Side-chain edits in a minibinder against the glutamine amidotransferase domain of GMP synthase

The target is the type-1 glutamine amidotransferase domain of GMP synthase [glutamine-hydrolyzing] from Francisella tularensis subsp. tularensis: KILILDFGSQYTQLIARRVREVGVFCEIFPHDVAADFIKNYQAKGIILSGGPESVYDSDVKAPEIVFELGVPVLGICYGMQTMVMQHGGEVKGADQSEFGKAIINILNSTNNIFSNMEHEQLVWMSHSDKVTQTGEHFEIIASSTNAPVAAVAHKNKPFFGVQFHPETTHTENGKQIIENFVVNICGCDTL

The starting design is a 64-residue minibinder with three helices: MTNKEILKMLMDKVLATGNTDGYRMMKIFQALLKEYTDENPDLSEDDHEEIFDGFMDAIEELQQ

Predicted complex (target, then binder):
């Protein structure tokens, strides 16, 4: 089963729908649930949703236990940004927000969330902040003109992040990204 | 109300704020949609997604 931690995005319900459409069981809980709850949940993977606010205007963070369980993690939009910051990277407000369709170029598709996908992907962006430095622990696995860090992978752990929203229908192959994570990386059984 | 009528009502409220930035409009729309769904518990997940997708389509149209 997949645990979805909700950071306050209306997109969170769409994440759950995409996971269920793949045939995988998931549940949504608030981001601030107790660490013991997360530990005892025994998820095969954790998804960190987008949020309503900038990382600058909020001290909302993923509970540290998320990164200590040894299970795969996927951070979406705000979830990627906070995960990268919590691991020593840097996030800054952009001069202009990005909203709408964008082309990303997949830089690394080997055994990650982009497995079996074409090099260019049409995705839906909706963010005002950008990851500006990935730090020591994350590498860039996709980029776009306006978001040079469009997706990241942790160098040693199964932690991944995307700046765009794979849960929307406007991200052309978002279902494949979700399936790669929940089935291939997390090893979830399908219904 | 139909999902198109709901979308138009919420979109009219977004446009009335004077915001023209798509990201800002999305944030306002999300808040209005949450308020609407809290007051109208009969909306299904399918209805919610249809209305949300309609907003994204409308914003694409405004961007030419």
């Amino acid at each position: 089963k997949i645990l979805i931690l909700d950071f306050g995005s209306q997109y969170t319900q769409l994440i759950a729908r995409r996971v269920r459409e793949v045939g995988v069981f998931c549940e949504i809980f608030p981001h601030d649930v107790a660490a013991d709850f997360i530990k005892n949940y025994q998820a095969k993977g954790i998804i960190l949703s987008g949020g309503p606010e900038s990382v600058y205007d909020s001290d909302v963070k993923a509970p540290e236990i998320v990164f200590e369980l040894g299970v795969p993690v996927l951070g979406i939009c705000y979830g990627m940004q906070t995960m990268v910051m919590q691991h020593g990277g840097e996030v800054k407000g952009a001069d202009q927000s990005e909203f709408g369709k964008a082309i990303i170029n997949i830089l690394n598709s080997t055994n990650n969330i982009f497995s079996n996908m074409e090099h260019e992907q049409l995705v839906w962006m909706s963010h005002s902040d950008k990851v500006t430095q990935t730090g020591e622990h994350f590498e860039i696995i996709a980029s776009s003109t306006n978001a040079p860090v469009a997706a990241v992978a942790h160098k040693n752990k199964p932690f991944f992040g995307v700046q765009f929203h794979p849960e929307t229908t406007h991200t052309e192959n978002g279902k494949q990204i979700i399936e790669n994570f929940v089935v291939n990386i997390c090893g979830c059984d399908t219904l | 109300m139909t999902n198109k009528e709901i979308l138009k009502m919420l979109m009219d409220k977004v446009l009335a704020t004077g915001n023209t930035d798509g990201y800002r409009m999305m944030k306002i729309f999300q808040a209005l949609l949450k308020e609407y769904t809290d007051e109208n518990p009969d909306l299904s997940e399918d209805d919610h997604e249809e209305i949300f997708d309609g907003f994204m389509d409308a914003i694409e149209e405004l961007q030419q």

The site on the target includes a helical stretch carrying Gln10, Tyr11, Gln13, Leu14 and the positively charged Arg17, Arg18 and Arg20. Strands contribute Phe99, Gly100, Lys101, Trp124, Ser126 and His127, while loops add Ser9, Pro52, Ser97, Ser128, Thr168, Thr169 and His170.

All structures here are computed, so every effect on binding is a prediction rather than a measurement. Each design is built from the running best and compared with it. Initially that is the starting design, which cannot be placed reliably on the target.

The edit p.Glu60Ile, in the binder's third helix, leaves predicted binding about the same. A branched hydrocarbon replaces an acid, but the binder's placement stays uncertain, so there are no dependable contacts to compare. The starting design remains the running best.

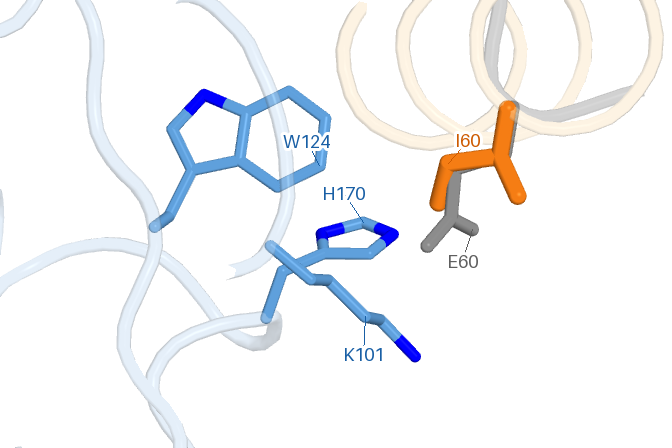
The edit p.Glu60Ile, with the old side chain in gray, the new one in orange and target Lys101, Trp124 and His170 in blue. In every panel, a dashed line is a polar contact in that particular model; a bond that most other predictions lack is treated as absent in the text.

With p.Asp53Ser, also in the third helix, expected affinity is essentially unchanged. Trading the negative charge for a small hydroxyl group still yields no reliable arrangement of the complex, and the edit is dropped.

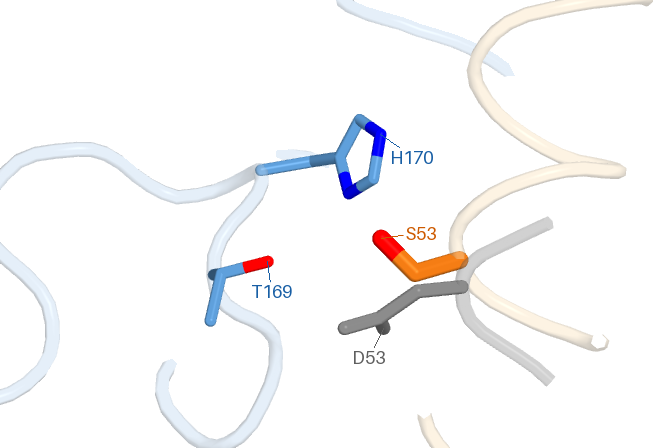
The edit p.Asp53Ser with target Thr169 and His170.

One turn along that helix, p.Asp57Phe is expected to hurt binding. An aromatic ring replaces a short acid, but neither version has a trustworthy placement, so contacts cannot explain the decline. The binder keeps Asp57.

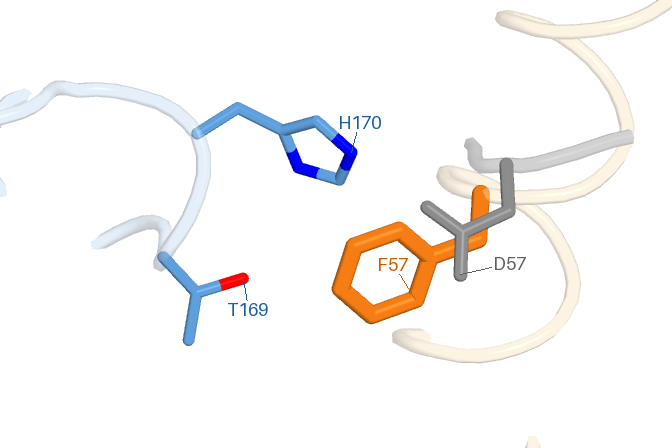
The edit p.Asp57Phe beside target Thr169 and His170.

The edit p.Glu60Tyr makes predicted binding stronger, and this design becomes the running best. The binder now has a defined placement, with its Tyr60 lying against target Gly100, Lys101 and Trp124. A broad ring may cover this strand surface better than the shorter, branched isoleucine could, helping to settle the third helix in this sequence background.

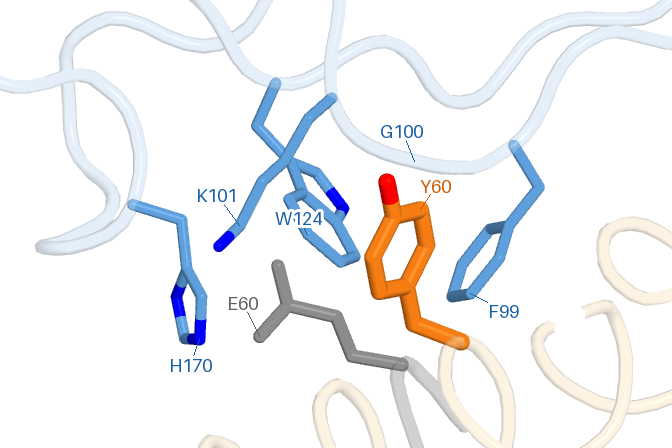
The edit p.Glu60Tyr with target Phe99, Gly100, Lys101, Trp124 and His170.

Combining p.Asp21Asn, in a binder loop, with p.Glu45Ile, in the third helix, is expected to reduce affinity sharply. Beforehand, binder Asp21 hydrogen-bonds to target Ser97, while binder Glu45 forms a salt bridge with target Arg20 and a backbone hydrogen bond to target Arg17. Afterward, the whole placement is uncertain. Removing an acid beside the arginines is a plausible cause, though the two effects cannot be separated. Both edits are discarded.

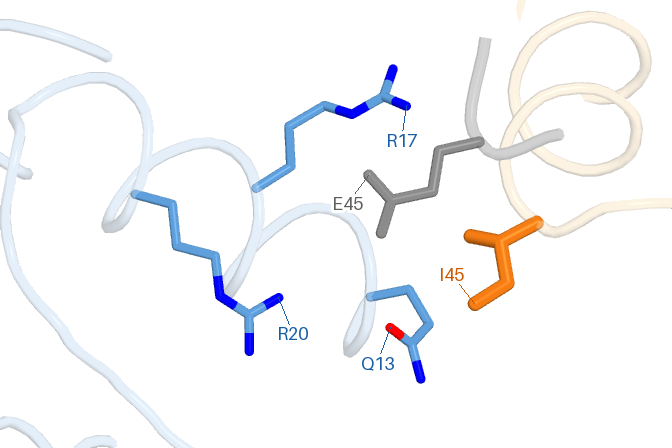
The edit p.Glu45Ile with target Gln13, Arg17 and Arg20.

In the binder's second helix, p.Thr37Gln gives weaker predicted binding. Neither threonine nor the longer glutamine keeps a consistent contact with the target in this design, so the interface offers no explanation. The running best retains Thr37.

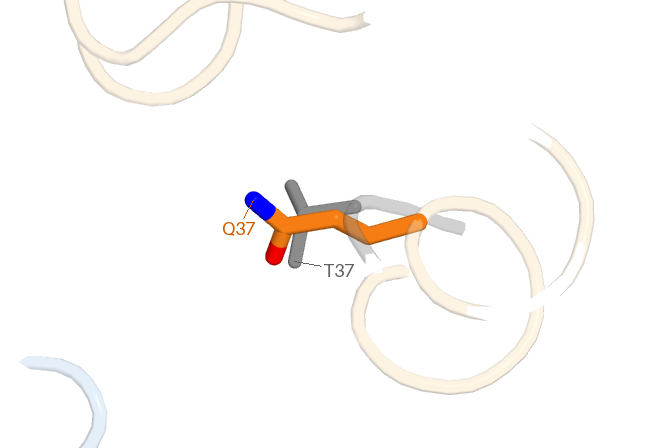
The edit p.Thr37Gln, with no target residue near enough to be drawn.

Earlier in the same helix, p.Lys27Asn is expected to enhance affinity and is carried forward. Binder Lys27 hydrogen-bonds to the backbone of target Gly51, whereas the asparagine only grazes target Pro52. The contacts alone do not account for the gain. Possibly, restraining a long, charged side chain and stripping water from it costs more than its hydrogen bond returns.

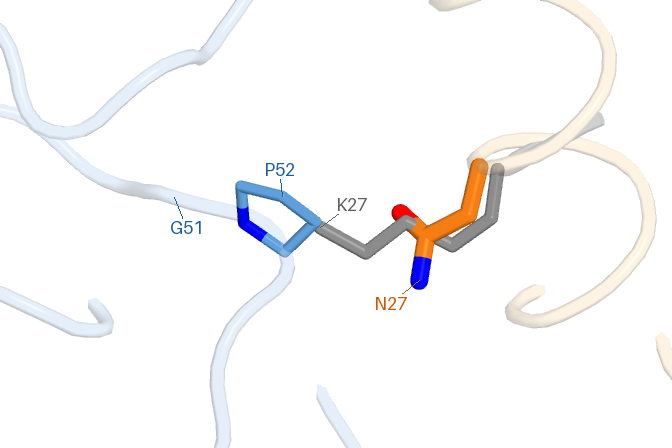
The edit p.Lys27Asn with target Gly51 and Pro52.

For p.Gly22Leu in the second helix together with p.Met56Leu in the third, predicted binding is much weaker. Binder Leu22 rests against target Phe99, which glycine hardly reaches. Binder Leu56 keeps methionine's contacts with target Trp124 and His170 but loses Thr168, and binder Gln30 no longer lies against target Tyr11. Added bulk at position 22 or branching at position 56 could disturb how the helices sit. Neither edit is kept.

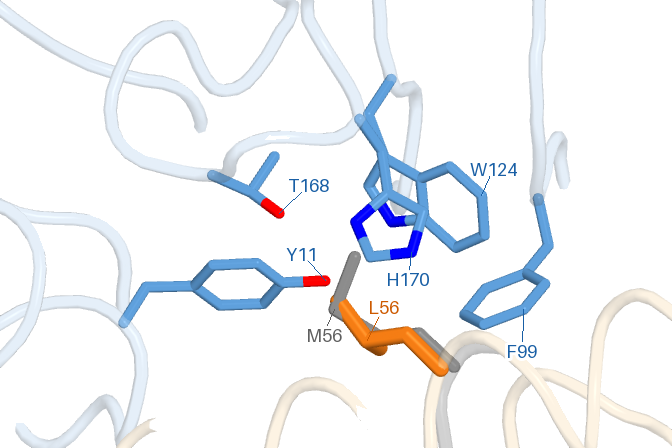
The edit p.Met56Leu among target Tyr11, Phe99, Trp124, Thr168 and His170.

The neighboring third-helix edits p.Phe52Met and p.Asp53Asn are expected to help, and both enter the running best. Binder Met52 retains the ring's contacts with target Gln10 and Tyr11 but gives up Leu14, and binder Asn53 touches target His170 as the aspartate does. Elsewhere, binder His48 now meets target Gln10, and binder Met56 reaches target Tyr11. A flexible methionine may let the helix seat better, although removing the charge at position 53 could matter too.

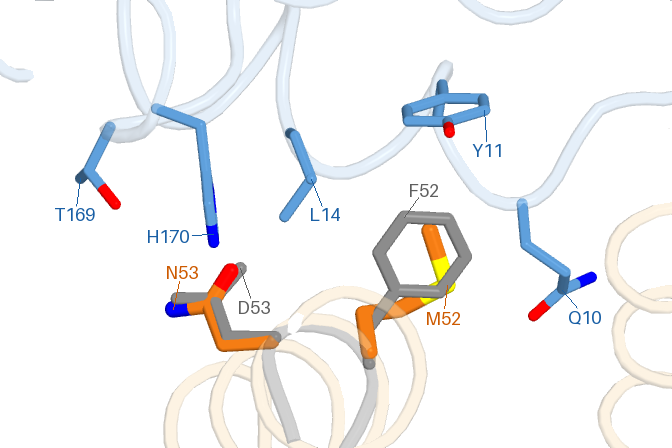
The edits p.Phe52Met and p.Asp53Asn with target Gln10, Tyr11, Leu14, Thr169 and His170.

Pairing p.Leu33Asp in the second helix with p.Glu49Asp in the third brings a large drop in expected affinity. Binder position 33 loses its contact with target Gln10. Binder Asp49 preserves the salt bridges to target Arg17 and Arg18, but leans on Arg17 instead of Leu14. Binder Gln30 also loses its hydrogen bond to target Ser9 and its contact with Tyr11, and binder Glu45 loses its salt bridge to target Arg17. The spread of losses suggests that one or both short acids unsettle the fit along the target helix. The pair is dropped.

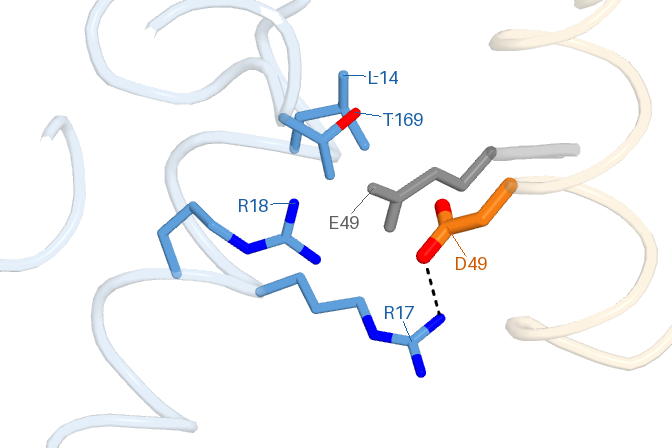
The edit p.Glu49Asp with target Leu14, Arg17, Arg18 and Thr169.

When p.Asn3Ala in the first helix accompanies p.Thr37Gln in the second, predicted binding is stronger, and the design becomes the running best. Binder position 3 has no persistent target contact either way. Binder Gln37 now hydrogen-bonds to target Gln10 and Gln13, while binder His48 stops packing against that Gln10. Glutamine's reach looks useful here, yet the same edit alone is predicted to hurt in the earlier background. The difference may come from the intervening edits or from binder Ala3, perhaps through helix stability.

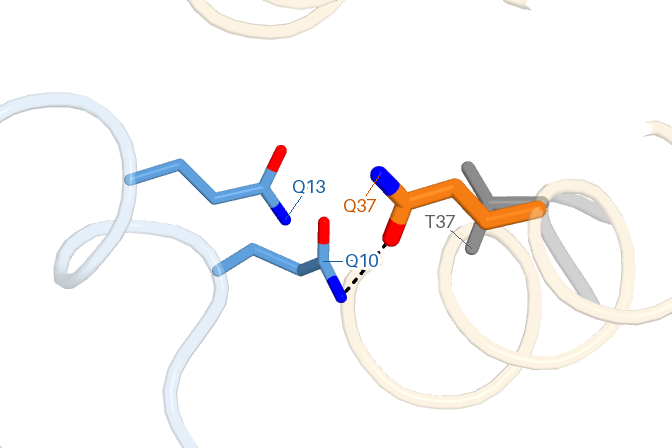
The edit p.Thr37Gln with target Gln10 and Gln13.

In the third helix, p.His48Tyr is expected to reduce affinity. Binder His48 hydrogen-bonds to target Gln10 and sits against Gln13. Tyrosine bonds to both the side chain and backbone of target Gln10 and presses against Gln10, Gln13 and Leu14. However, binder Leu33 and Gln37 lose their respective packing and hydrogen bond with target Gln10, binder Glu45 stops resting on target Arg17, and binder Glu49 comes near the like-charged target Glu21. The larger ring seems to gain contacts at its neighbors' expense, and histidine stays.

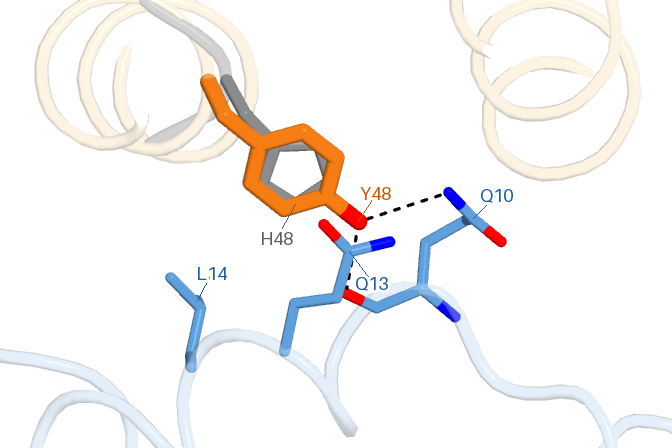
The edit p.His48Tyr with target Gln10, Gln13 and Leu14.

Near the end of the third helix, p.Gln63Trp weakens predicted binding. Binder Gln63 hydrogen-bonds to the backbone of target Phe99, while tryptophan finds no lasting contact. A polar link to the strand appears to be lost with nothing in return, so glutamine is retained.

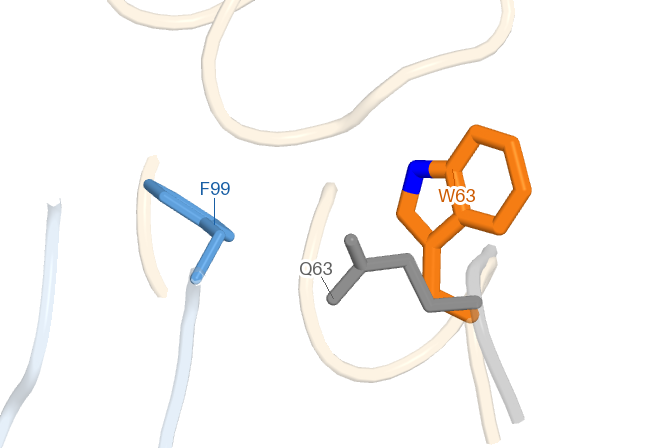
The edit p.Gln63Trp with target Phe99.

The edit p.Met56Tyr, midway along the third helix, is expected to hurt binding substantially. Both side chains contact target Tyr11, Trp124, Thr168 and His170. With tyrosine, though, binder Gln30 loses its hydrogen bond to target Ser9, binder Tyr60 leaves target Gly100, and binder Glu49 approaches the acidic target Glu21. This pocket probably suits a slender, flexible chain, a reading that also fits the design containing leucine here. The binder keeps Met56.

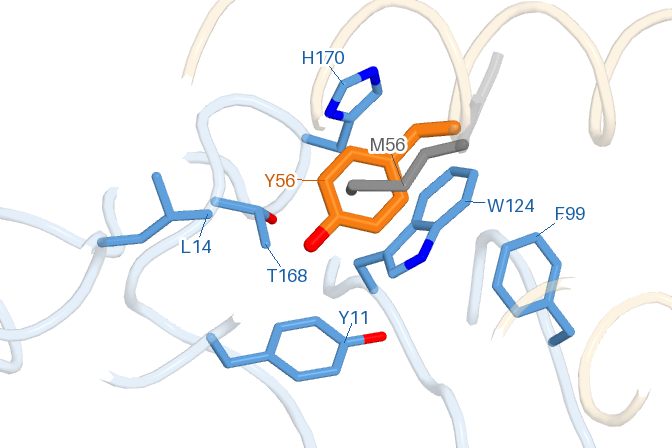
The edit p.Met56Tyr among target Tyr11, Leu14, Phe99, Trp124, Thr168 and His170.

With p.Leu33Gln in the second helix and p.His48Thr in the third, predicted binding is weaker. Binder Gln33 only brushes target Gln10, where leucine packs, and binder Thr48 loses histidine's hydrogen bond to that residue and scarcely reaches target Gln13. Binder Gln30 also stops bonding to target Ser9, and binder Glu45 no longer lies against target Arg17. Thinner coverage of the target helix may explain the result, and neither edit is adopted.

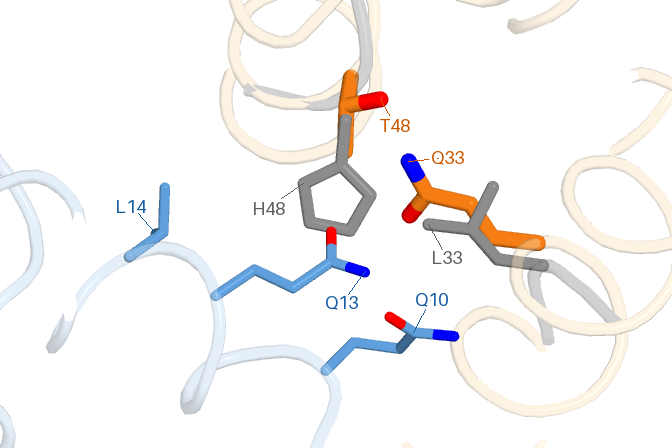
The edits p.Leu33Gln and p.His48Thr with target Gln10, Gln13 and Leu14.

Together, p.Gln30Glu in the second helix and p.Tyr60Glu in the third leave expected affinity about level. Binder Glu30 reproduces glutamine's hydrogen bonds to target Ser9 and the Gln10 backbone, along with its packing against Gln10 and Tyr11. Binder Glu60 still covers target Gly100, Lys101 and Trp124, and adds a hydrogen bond to the Lys101 backbone. The ring therefore seems dispensable in this background, although the edits could offset each other. The running best is unchanged.

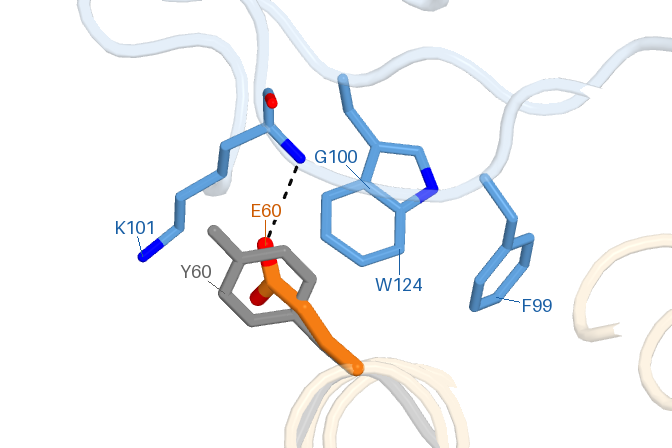
The edit p.Tyr60Glu with target Phe99, Gly100, Lys101 and Trp124.

The third-helix pair p.Glu49Tyr and p.Asn53Tyr is expected to reduce affinity. Binder Tyr49 lies against target Leu14, Arg17 and Arg18 and hydrogen-bonds to Arg18, but glutamate's salt bridges are gone. Binder Tyr53 extends its packing from target His170 to Leu14 and Thr169, with hydrogen bonds to Arg18 and the Thr169 backbone. Meanwhile, binder Gln37 loses its bond to target Gln13, and binder Glu45 loses its backbone bond and packing with target Arg17. The added aromatic surface apparently cannot repay these losses, and the pair is set aside.

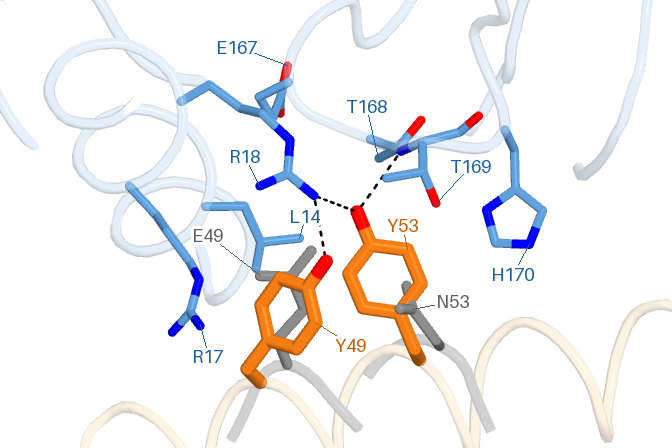
The edits p.Glu49Tyr and p.Asn53Tyr with target Leu14, Arg17, Arg18, Thr169 and His170.

The best design overall carries p.Asn3Ala, p.Lys27Asn, p.Thr37Gln, p.Phe52Met, p.Asp53Asn and p.Glu60Tyr. Its modeled interface is confident, and its predicted binding is far stronger than that of the starting design.

Its sequence is: MTAKEILKMLMDKVLATGNTDGYRMMNIFQALLKEYQDENPDLSEDDHEEIMNGFMDAIYELQQ

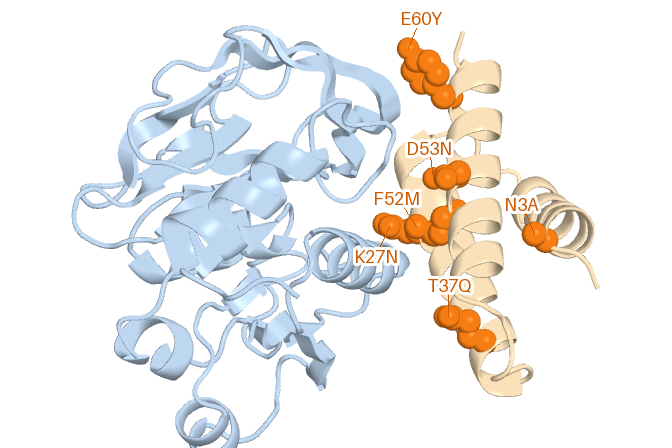
The whole final complex, with the target in pale blue, the binder in pale orange and side chains that differ from the start as orange spheres.

The predictions favor a binder that meets target Arg17, Arg18 and Arg20 with acids, supplied here by Glu45, Asp46 and Glu49. Around target Ser9 to Gln13, they favor hydrophobic binder Leu33 alongside hydrogen-bonding His48 and Gln30, with glutamate apparently tolerated at position 30. Binder Met52 is favored jointly with Asn53, and Gln37 only in the later background with Ala3. Near target Pro52, asparagine is preferred to lysine at binder position 27.

For the pocket formed by target Tyr11, Trp124, Thr168 and His170, the predictions favor flexible methionine at binder position 56, with nearby Asp57 bonding to the histidine. Along the target strands, they favor binder Gln63 for its hydrogen bond and tyrosine at position 60, where glutamate may serve once the rest of the interface is established. Binder Asp21, Tyr23, Met26 and Ile59 complete the modeled interface around target Ser97, Phe99 and Ser126 to Ser128, though their individual contributions are untested.

The predictions argue against larger aromatic side chains at binder positions 48, 56, 57 and 63. On the evidence of paired edits, they also disfavor bulk at position 22, polar replacements for Leu33, and removing or shortening the acids that face the arginines. Extra contacts at one position are not expected to help when they disrupt those its neighbors already make.